A binder to this site on [Ribosomal protein bS18]-alanine N-acetyltransferase from Mycoplasmatota has to cover aromatic and aliphatic side chains that lie among amides and charges of both signs. Burying the greasy groups is rewarding, but a polar neighbor that loses its water needs a new partner. The binder here is a nanobody. All structures and binding effects below are computed predictions, and none has been measured.

Target sequence: MIRLMTTKDIKAVVLLEEEAFSESLGYDFIEKEIKEHPFAYYYVLEENHEIKGYIGLWINDEVGQVVNFLVKKAYQRLGFGKELLTYAMGVFKEHRVGVITLEVRESNHKAISLYESFGFHQSHKRKNYYKDEDALVLLWRD

Starting nanobody: QVQLVETGGGLVQPGGSLRLSCTASGFDVEEDNMTWYRQAPGKQRELVAVIFSILDATNYTDSVRGRFTISRDNTKNMVYLQMNSLKPEDTAVYYCNVFRSKSWGQGTQVTVSS

Modelled complex:
């Protein structure tokens, strides 16, 4: 089930990030996003009382961004990434977003392929956006 | 290393104006969403304004809409908050922030009082 993230989910989300990336945006950052940022929309995928992934969105009326997106490594290739992104695209459509962007590691071919299957296109690169790697900026237009 | 320095705060009478500045280093302000937050004494920090990297789209919390304007100057790597028609309830420490920053700067104090 996909639902809004609450403060009770933050510790589990931090652990997911640490497992996947050996670092996390951190409890305080995520708490800021879900409590203080009125244009941020964070959703968790929860099954069997376990957080298996999450997606974070920033939405203005005409512009949207996927700012965070993670599926627990053990559950990758089970369609949860597609399920979360499908949900997010529905949220963007409900808000009548016309342009969506995101950043992704250039080496993350699986994520890039997933985004491209939803109609995202490669736009440009941001040098050293990640500590050790450039980011590809992907763009979706209605 | 990302650093953000807020300036331009001060004491002002109700109805007055101030322009806050945020000087960024370690990244380009044109490539990220930039935000202003504020924190009044005894209150939670709240978002005030955002400028999106795409299309320079802007949005504001309802209490400041029509009075505050967020903008940026990519050549100086700065973000601004123009605050007009200031009210006592706008009294707070103001912070700029970027999505990738995990820390807050010192902020700049705005005090609106007669």
């Amino acid at each position: 089930m996909i639902r809004l993230m609450t403060t009770k989910d933050i510790k589990a989300v931090v652990l997911l990030e640490e497992e996947a990336f050996s670092e996390s945006l951190g409890y305080d950052f995520i708490e800021k996003e879900i409590k203080e940022h009125p244009f941020a929309y964070y959703y968790v995928l929860e099954e069997n009382h376990e957080i298996k992934g999450y997606i974070g969105l920033w939405i203005n009326d005409e512009v949207g961004q996927v700012v965070n997106f993670l599926v627990k490594k053990a559950y990758q290739r089970l369609g949860f990434g597609k399920e979360l992104l499908t949900y997010a695209m529905g949220v963007f459509k409900e808000h009548r977003v016309g342009v969506i962007t995101l950043e992704v590691r250039e080496s993350n071919h699986k994520a890039i392929s997933l985004y491209e299957s939803f109609g995202f296109h490669q736009s440009h690169k941001r040098k050293n956006y990640y500590k050790d790697e450039d980011a590809l900026v992907l763009l979706w237009r209605d | 290393q990302v650093q953000l320095v807020e300036t331009g705060g001060g004491l002002v009478q109700p109805g007055g104006s101030l322009r806050l500045s945020c000087t960024a280093s370690g990244f380009d302000v044109e490539e990220d969403n930039m935000t202003w937050y504020r924190q009044a004494p005894g209150k939670q920090r709240e978002l005030v304004a955002v400028i999106f990297s795409i299309l320079d789209a802007t949005n504001y919390t309802d209490s400041v809409r029509g009075r505050f304007t967020i903008s940026r100057d990519n050549t100086k790597n700065m973000v601004y908050l123009q605050m007009n028609s200031l009210k006592p309830e706008d009294t707070a420490v103001y912070y700029c922030n970027v999505f990738r920053s995990k820390s807050w700067g010192q902020g700049t104090q705005v005090t609106v009082s007669s």

Numbering runs sequentially along each chain, without an antibody scheme. Every mutation is in the nanobody and is made on the parent, meaning the best design so far.

## Mutant 1: Ala57Tyr

Ala57, in CDR2, only grazes the target's Asn60 and Val63. With tyrosine there, the nanobody is a poorer predicted binder, and the parent stays. The model cannot place the mutant reliably on the target, perhaps because the ring needs more room than this spot offers.

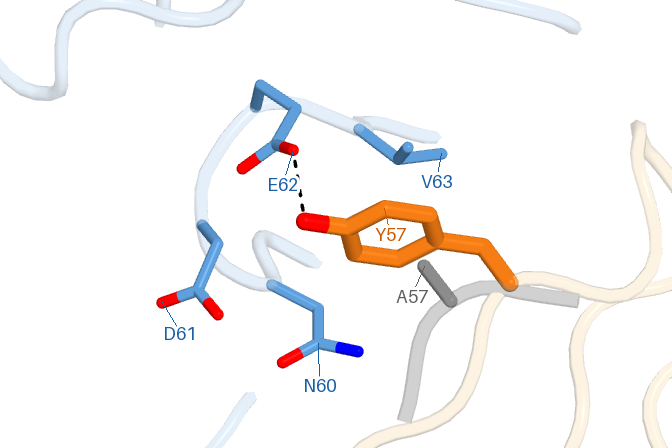
Ala57Tyr near target Asn60 and Val63, with the old side chain in gray, the new one in orange and target residues in blue. In every panel, a dashed line is a polar contact in that particular model; the text follows the consensus of the predictions, so the two can differ.

## Mutant 2: Lys102Ala

In CDR3, Lys102 hydrogen-bonds to the backbone of target Ser24 and rests against Leu25. Trimming it leaves computed binding about the same, so the parent is kept. Alanine makes no lasting contact with the target, which suggests that the lysine's interactions bring little net benefit.

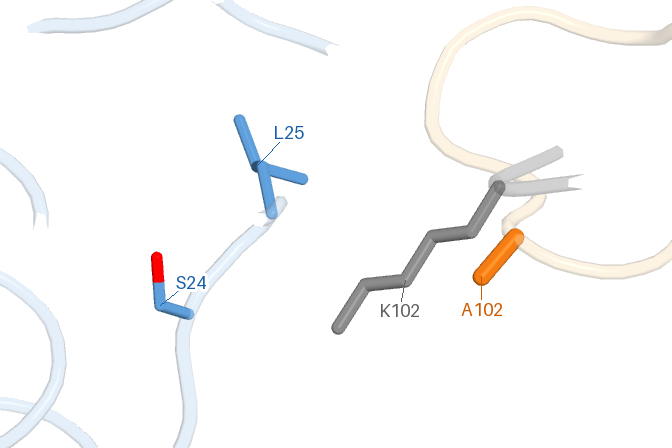
Lys102Ala beside target Ser24 and Leu25.

## Mutant 3: Asp32Thr

Asp32 of CDR1 forms a salt bridge with the target's Arg126. The calculation has no real preference between mutant and parent, and aspartate remains. Threonine just brushes Arg126, while the nanobody's Arg100 gains contact with target Leu25. The bridge may be dispensable because neighboring Glu31 also pairs with Arg126 in the parent.

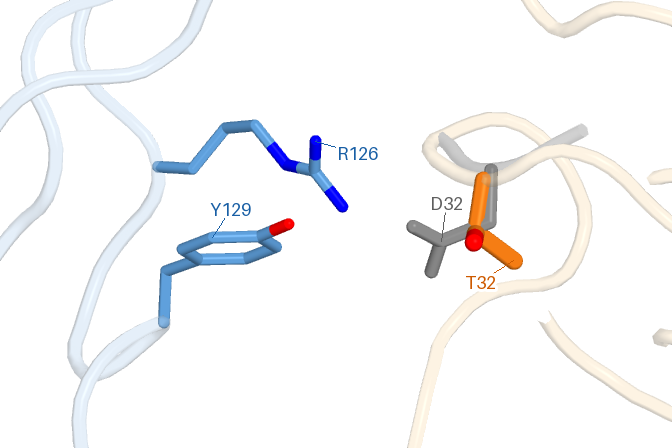
Asp32Thr with target Arg126 and Tyr129.

## Mutant 4: Arg100Gly

Arg100, in CDR3, makes only glancing contact with target Tyr129. Computed binding goes down sharply with glycine, and the mutation is dropped. No dependable complex emerges. So faint a contact hardly explains the loss; more plausibly, glycine's backbone freedom loosens the loop that presents the adjacent Phe99.

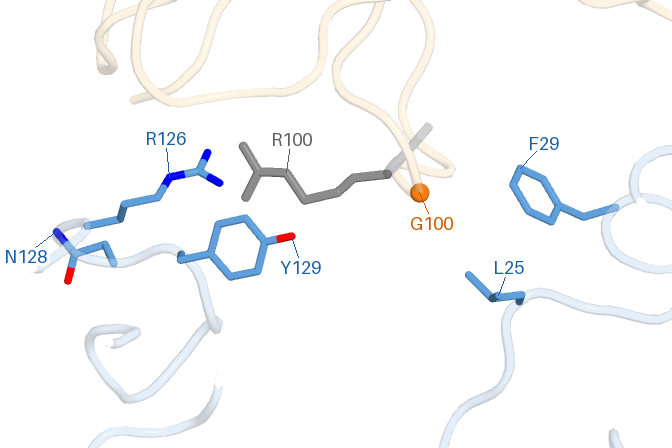
Arg100Gly amid target Leu25, Phe29, Arg126 and Tyr129.

## Mutant 5: Phe99Ile

The ring of Phe99 in CDR3 lies against the target's Phe29, Trp58 and Val67. Isoleucine is disfavored by the calculation and is not kept. The mutant's position on the target becomes uncertain. Although still hydrophobic, a shorter, branched side chain probably cannot span this cluster as a flat ring does.

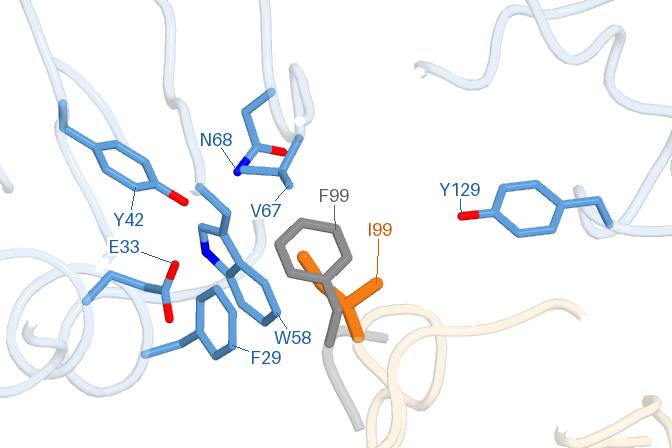
Phe99Ile among target Phe29, Trp58 and Val67.

## Mutant 6: Asn59Thr

Asn59 of CDR2 leans on target Phe39. The threonine mutant is about as likely to bind, by the model, and the parent stands. Threonine hydrogen-bonds to target Asn60 instead, so one small, neutral polar residue appears able to replace another here.

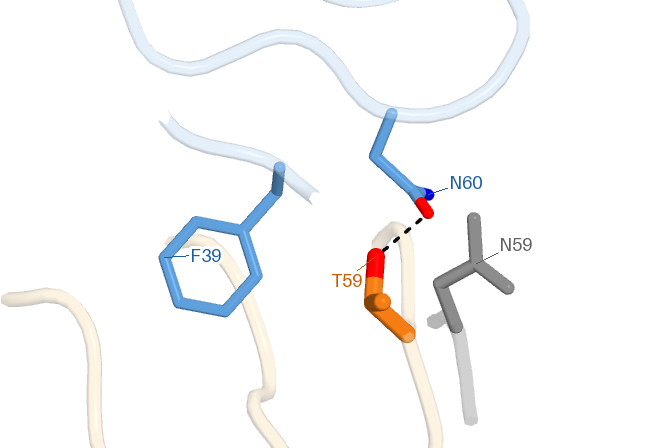
Asn59Thr next to target Phe39 and Asn60.

## Mutant 7: Arg100Pro

Proline replaces the CDR3 arginine that skims target Tyr129. Predicted binding is essentially unchanged, and Arg100 stays. Proline lightly touches target Leu25; the nanobody's Leu55 gains contact with target Glu62, while its Tyr37 leaves target Lys32. Since proline also removes the charge, the trouble with glycine looks more like flexibility than a need for arginine.

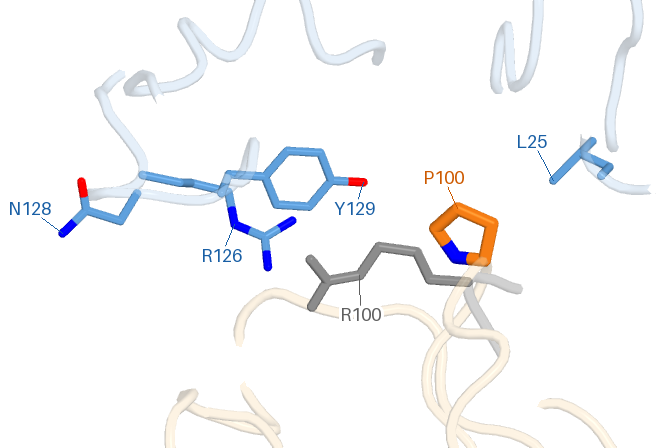
Arg100Pro near target Leu25, Arg126 and Tyr129.

## Mutant 8: Phe52Arg

Phe52, in CDR2, sits against the target's Trp58 and Asn60. Arginine makes the nanobody less likely to bind, by the model, and is discarded. The prediction settles on no clear binding mode. A long, charged side chain may be costly to bury here without an acidic partner.

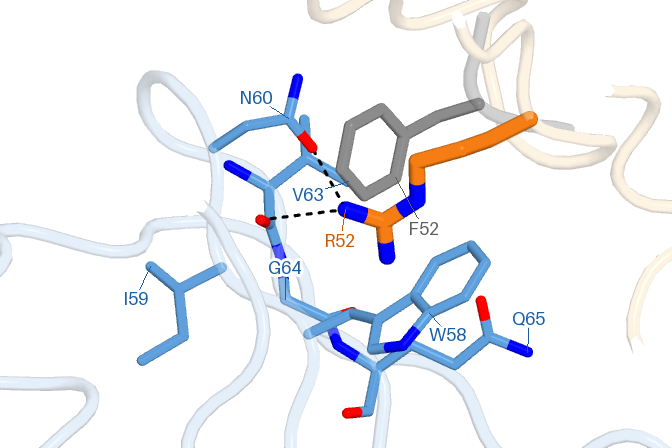
Phe52Arg facing target Trp58, Asn60, Val63 and Gln65.

## Mutant 9: Lys102Ile

This mutation removes the CDR3 lysine that reaches the backbone of target Ser24 and the side chain of Leu25. Computed binding goes up, and the mutant becomes the parent. Ile102 has only slight contact with Leu25, but the nanobody's Arg100 now hydrogen-bonds to target Tyr129. Alanine brought no gain, so losing the charge is not enough. Isoleucine's branched, nonpolar bulk may help seat the loop.

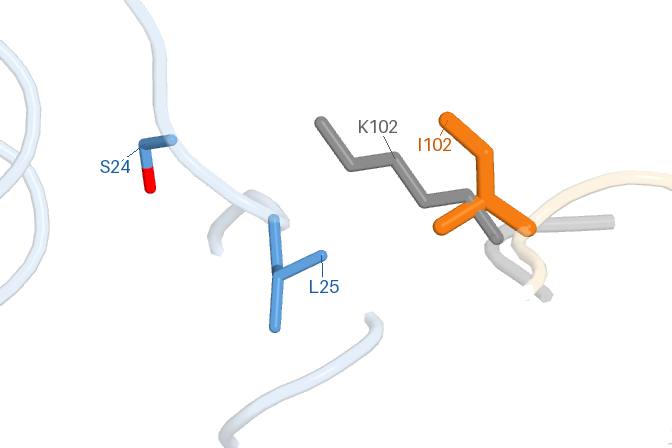
Lys102Ile alongside target Ser24 and Leu25.

## Mutant 10: Leu55Phe

Leu55 in CDR2 contacts target Val63. The phenylalanine version is a poorer predicted binder, so leucine is retained. The ring meets target Val99 instead, and the nanobody's Ile54 loses its contact with that valine. Other contacts shift too, including a new salt bridge from the nanobody's Arg45 to target Glu36. The larger ring seems to displace its neighbor rather than add useful packing.

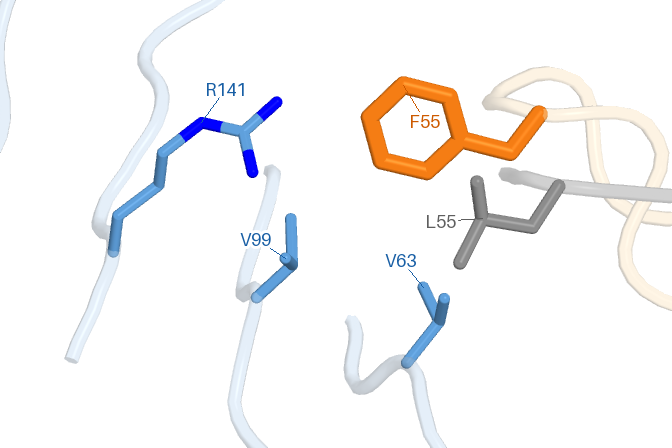
Leu55Phe with target Val63, Val99 and Arg141.

## Mutant 11: Phe99Met

Methionine takes the place of the ring lodged among target Phe29, Trp58 and Val67. The calculation disfavors it, and Phe99 stays. Met99 keeps Trp58 and finds target Phe39, but gives up Phe29 and Val67. The nanobody's Arg100 also loses a hydrogen bond to the Val67 backbone and approaches the like charge of target Arg126. Together with isoleucine, this suggests that the cluster needs aromatic shape as well as hydrophobicity.

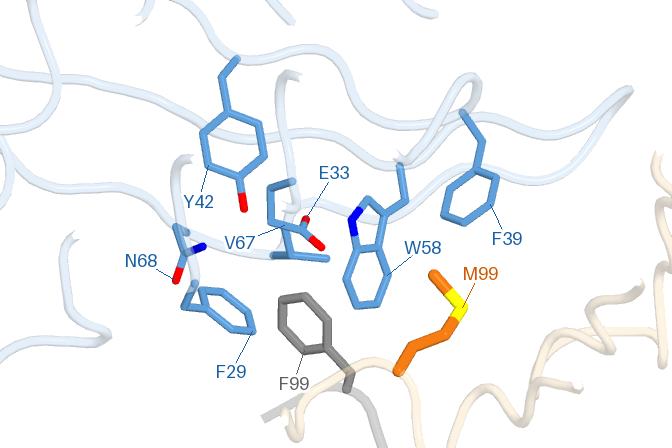
Phe99Met surrounded by target Phe29, Phe39, Trp58 and Val67.

## Mutant 12: Ala57Val

Ala57 lies at the fringe of target Asn60 and Val63. With valine, computed binding goes down, and the parent is unchanged. Val57 does press more closely on both residues, and the nanobody's Asn59 gains target Phe39. However, its Phe52 loses Phe39, and its Tyr37 loses target Lys32 and His37. As with tyrosine, added bulk probably disturbs the wider fit.

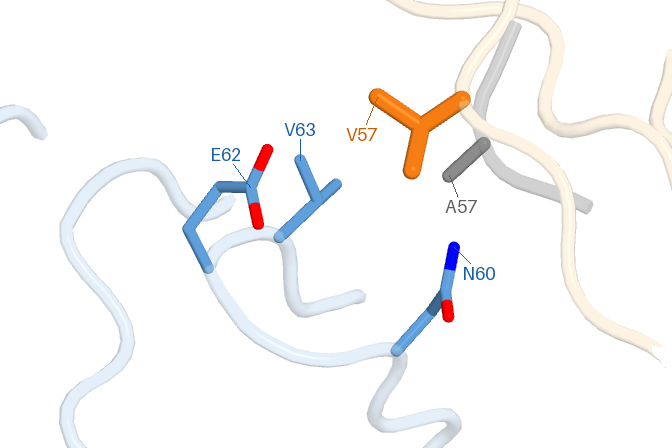
Ala57Val against target Asn60, Glu62 and Val63.

## Mutant 13: Arg100Phe

In the current parent, Arg100 hydrogen-bonds to the target's Val67 backbone, Asn68 and Tyr129, and also lies along Tyr129. Phenylalanine makes little difference to predicted binding and is not adopted. Its ring merely grazes target Phe29. The nanobody's Arg45 gains a salt bridge to target Glu36, while its Leu47 leaves target His37. The arginine's hydrogen bonds may do little more than repay the cost of shedding water.

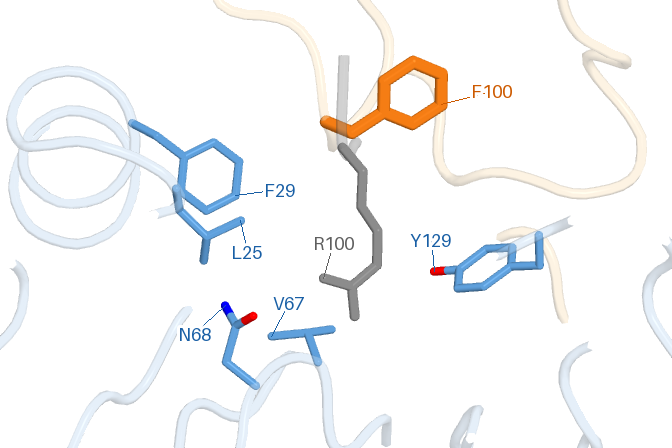
Arg100Phe near target Phe29, Val67, Asn68 and Tyr129.

## Mutant 14: Phe52Asn

Phe52 now touches the target's Phe39, Trp58, Asn60 and Gln65. Asparagine is favored by the calculation, giving a new parent. Asn52 makes only light contact with target Asn60, Val63 and Gln65. Around it, the nanobody's Arg45 pairs with target Glu36, its Leu47 meets Pro38, and its Ser53 forms a backbone hydrogen bond with Arg126. The nanobody's Asp32 loses its salt bridge, and its Tyr37 lets go of target Lys32 and His37. Removing the large ring may let the two surfaces settle together more comfortably.

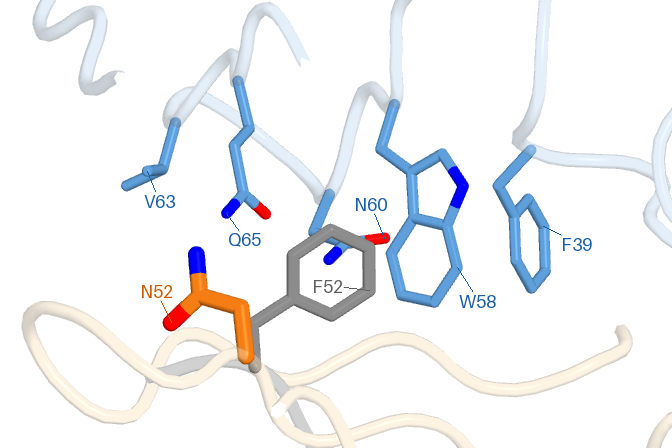
Phe52Asn with target Phe39, Trp58, Asn60, Val63 and Gln65.

## Mutant 15: Asn52Val

The newly installed Asn52 sits loosely by target Asn60, Val63 and Gln65. Valine makes a better predicted binder and is carried forward. It nestles against target Trp58 and Gln65, and the nanobody's Asp32 regains its salt bridge to target Arg126. The nanobody's Asn59 trades a hydrogen bond to the target's Ile59 backbone for one to Asn60, while its Ser53 releases Arg126. Valine plausibly keeps the advantage of small size while offering the tryptophan a nonpolar surface.

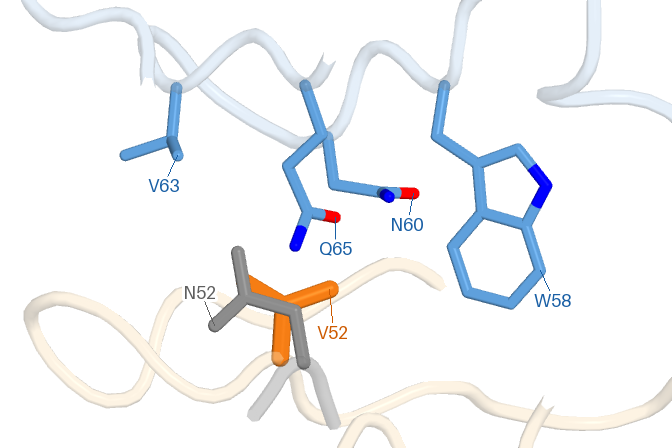
Asn52Val beside target Trp58, Asn60, Val63 and Gln65.

## Mutant 16: Asn59Asp

Asn59 now rests on target Phe39 and Asn60 and hydrogen-bonds to the latter. The aspartate mutant is much less likely to bind, by the model, and is set aside. No trustworthy arrangement of the complex is found. Aspartate has nearly the same shape, and neutral threonine was tolerated earlier, so charge is the likely cause. A carboxylate would be partly buried against Phe39, with the target's Asp61 nearby.

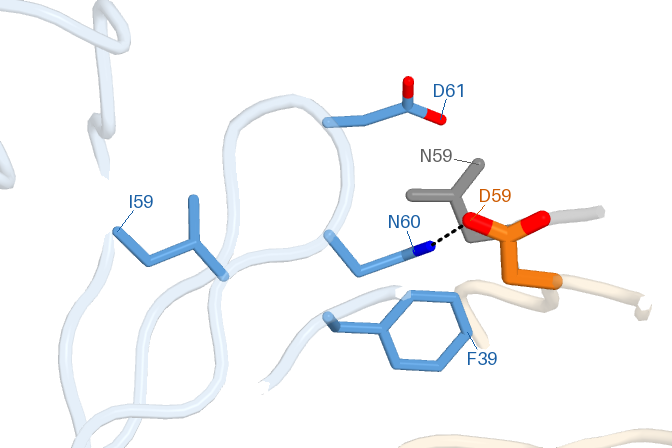
Asn59Asp near target Phe39, Asn60 and Asp61.

## Mutant 17: Arg100Glu

In this parent, Arg100 lies against target Leu25 and Phe29 and hydrogen-bonds to the Val67 backbone. Reversing the charge lowers computed binding, so arginine is kept. Glu100 scarcely reaches target Phe29 and Tyr129, and the nanobody's Asn97 and Trp104 both lose target Lys32. Proline and phenylalanine were tolerated in earlier parents, which points to a poorly accommodated negative charge more than to the missing arginine.

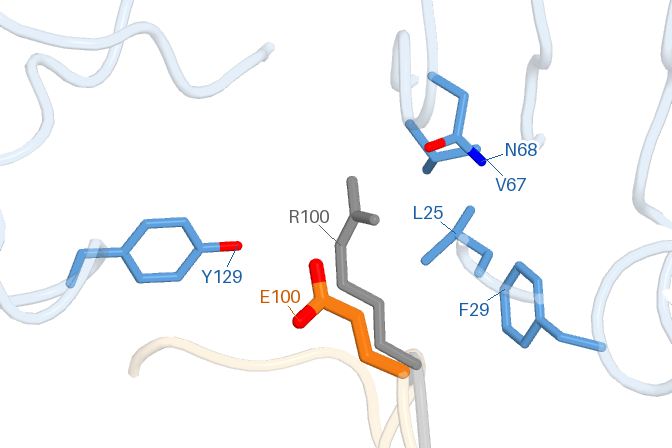
Arg100Glu amid target Leu25, Phe29, Val67 and Tyr129.

## Mutant 18: Ile54Val

Ile54 of CDR2 covers the target's Val63 and Thr101. Shortening it leaves predicted binding about level, and the parent is retained. Valine reaches the same residues, although the nanobody's Trp104 loses contact with target Lys32. Either branched side chain seems sufficient for this patch.

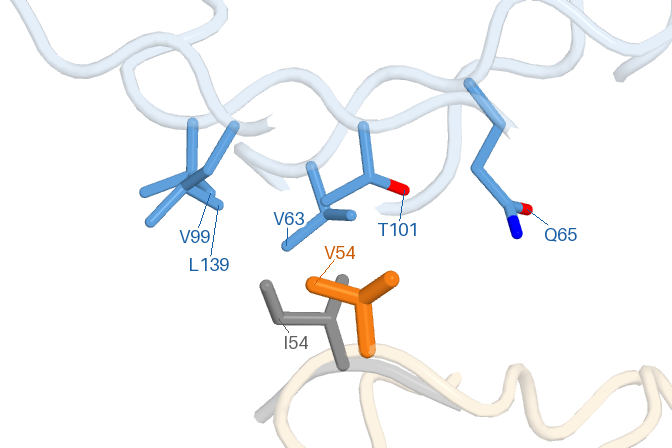
Ile54Val by target Val63, Thr101 and Leu139.

## What the predictions favor

The best design overall is Phe52Val + Lys102Ile. It is a far better predicted binder than the starting nanobody, and its interface is modelled with confidence.

Final nanobody: QVQLVETGGGLVQPGGSLRLSCTASGFDVEEDNMTWYRQAPGKQRELVAVIVSILDATNYTDSVRGRFTISRDNTKNMVYLQMNSLKPEDTAVYYCNVFRSISWGQGTQVTVSS

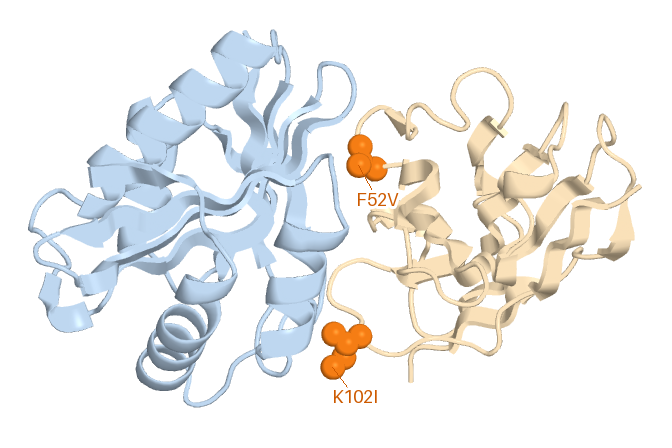
The whole final complex, with the target in pale blue, the nanobody in pale orange and the side chains changed from the start as orange spheres.

The modelled interface centers on the target's Trp58, which meets the nanobody's Asn33, Val50, Val52 and Phe99. The predictions favor an aromatic ring at nanobody position 99, bridging target Phe29, Trp58 and Val67, and a compact nonpolar residue at 52. They also favor isoleucine at 102, which contacts target Phe29 in the final design.

Along CDR2, the target's Val63, Val99 and Thr101 appear to suit modest aliphatic side chains: isoleucine or valine at nanobody position 54, leucine at 55 and alanine at 57. Position 59 does best with a neutral polar group able to hydrogen-bond to target Asn60. Position 100 is more permissive, accepting arginine, proline or phenylalanine in the parents tested.

Around this core, the nanobody's Glu31 and Asp32 pair with target Arg126, though the aspartate looks replaceable. Its framework contributes Arg45 against target Glu36, Leu47 against His37, Pro38 and Phe39, and Trp104 against Lys32, none of them tested by mutation.

The predictions argue against extra bulk at nanobody positions 55 and 57, arginine at 52, aliphatic substitutes at 99, and a negative charge at 100. They argue most strongly against aspartate at 59 and glycine at 100.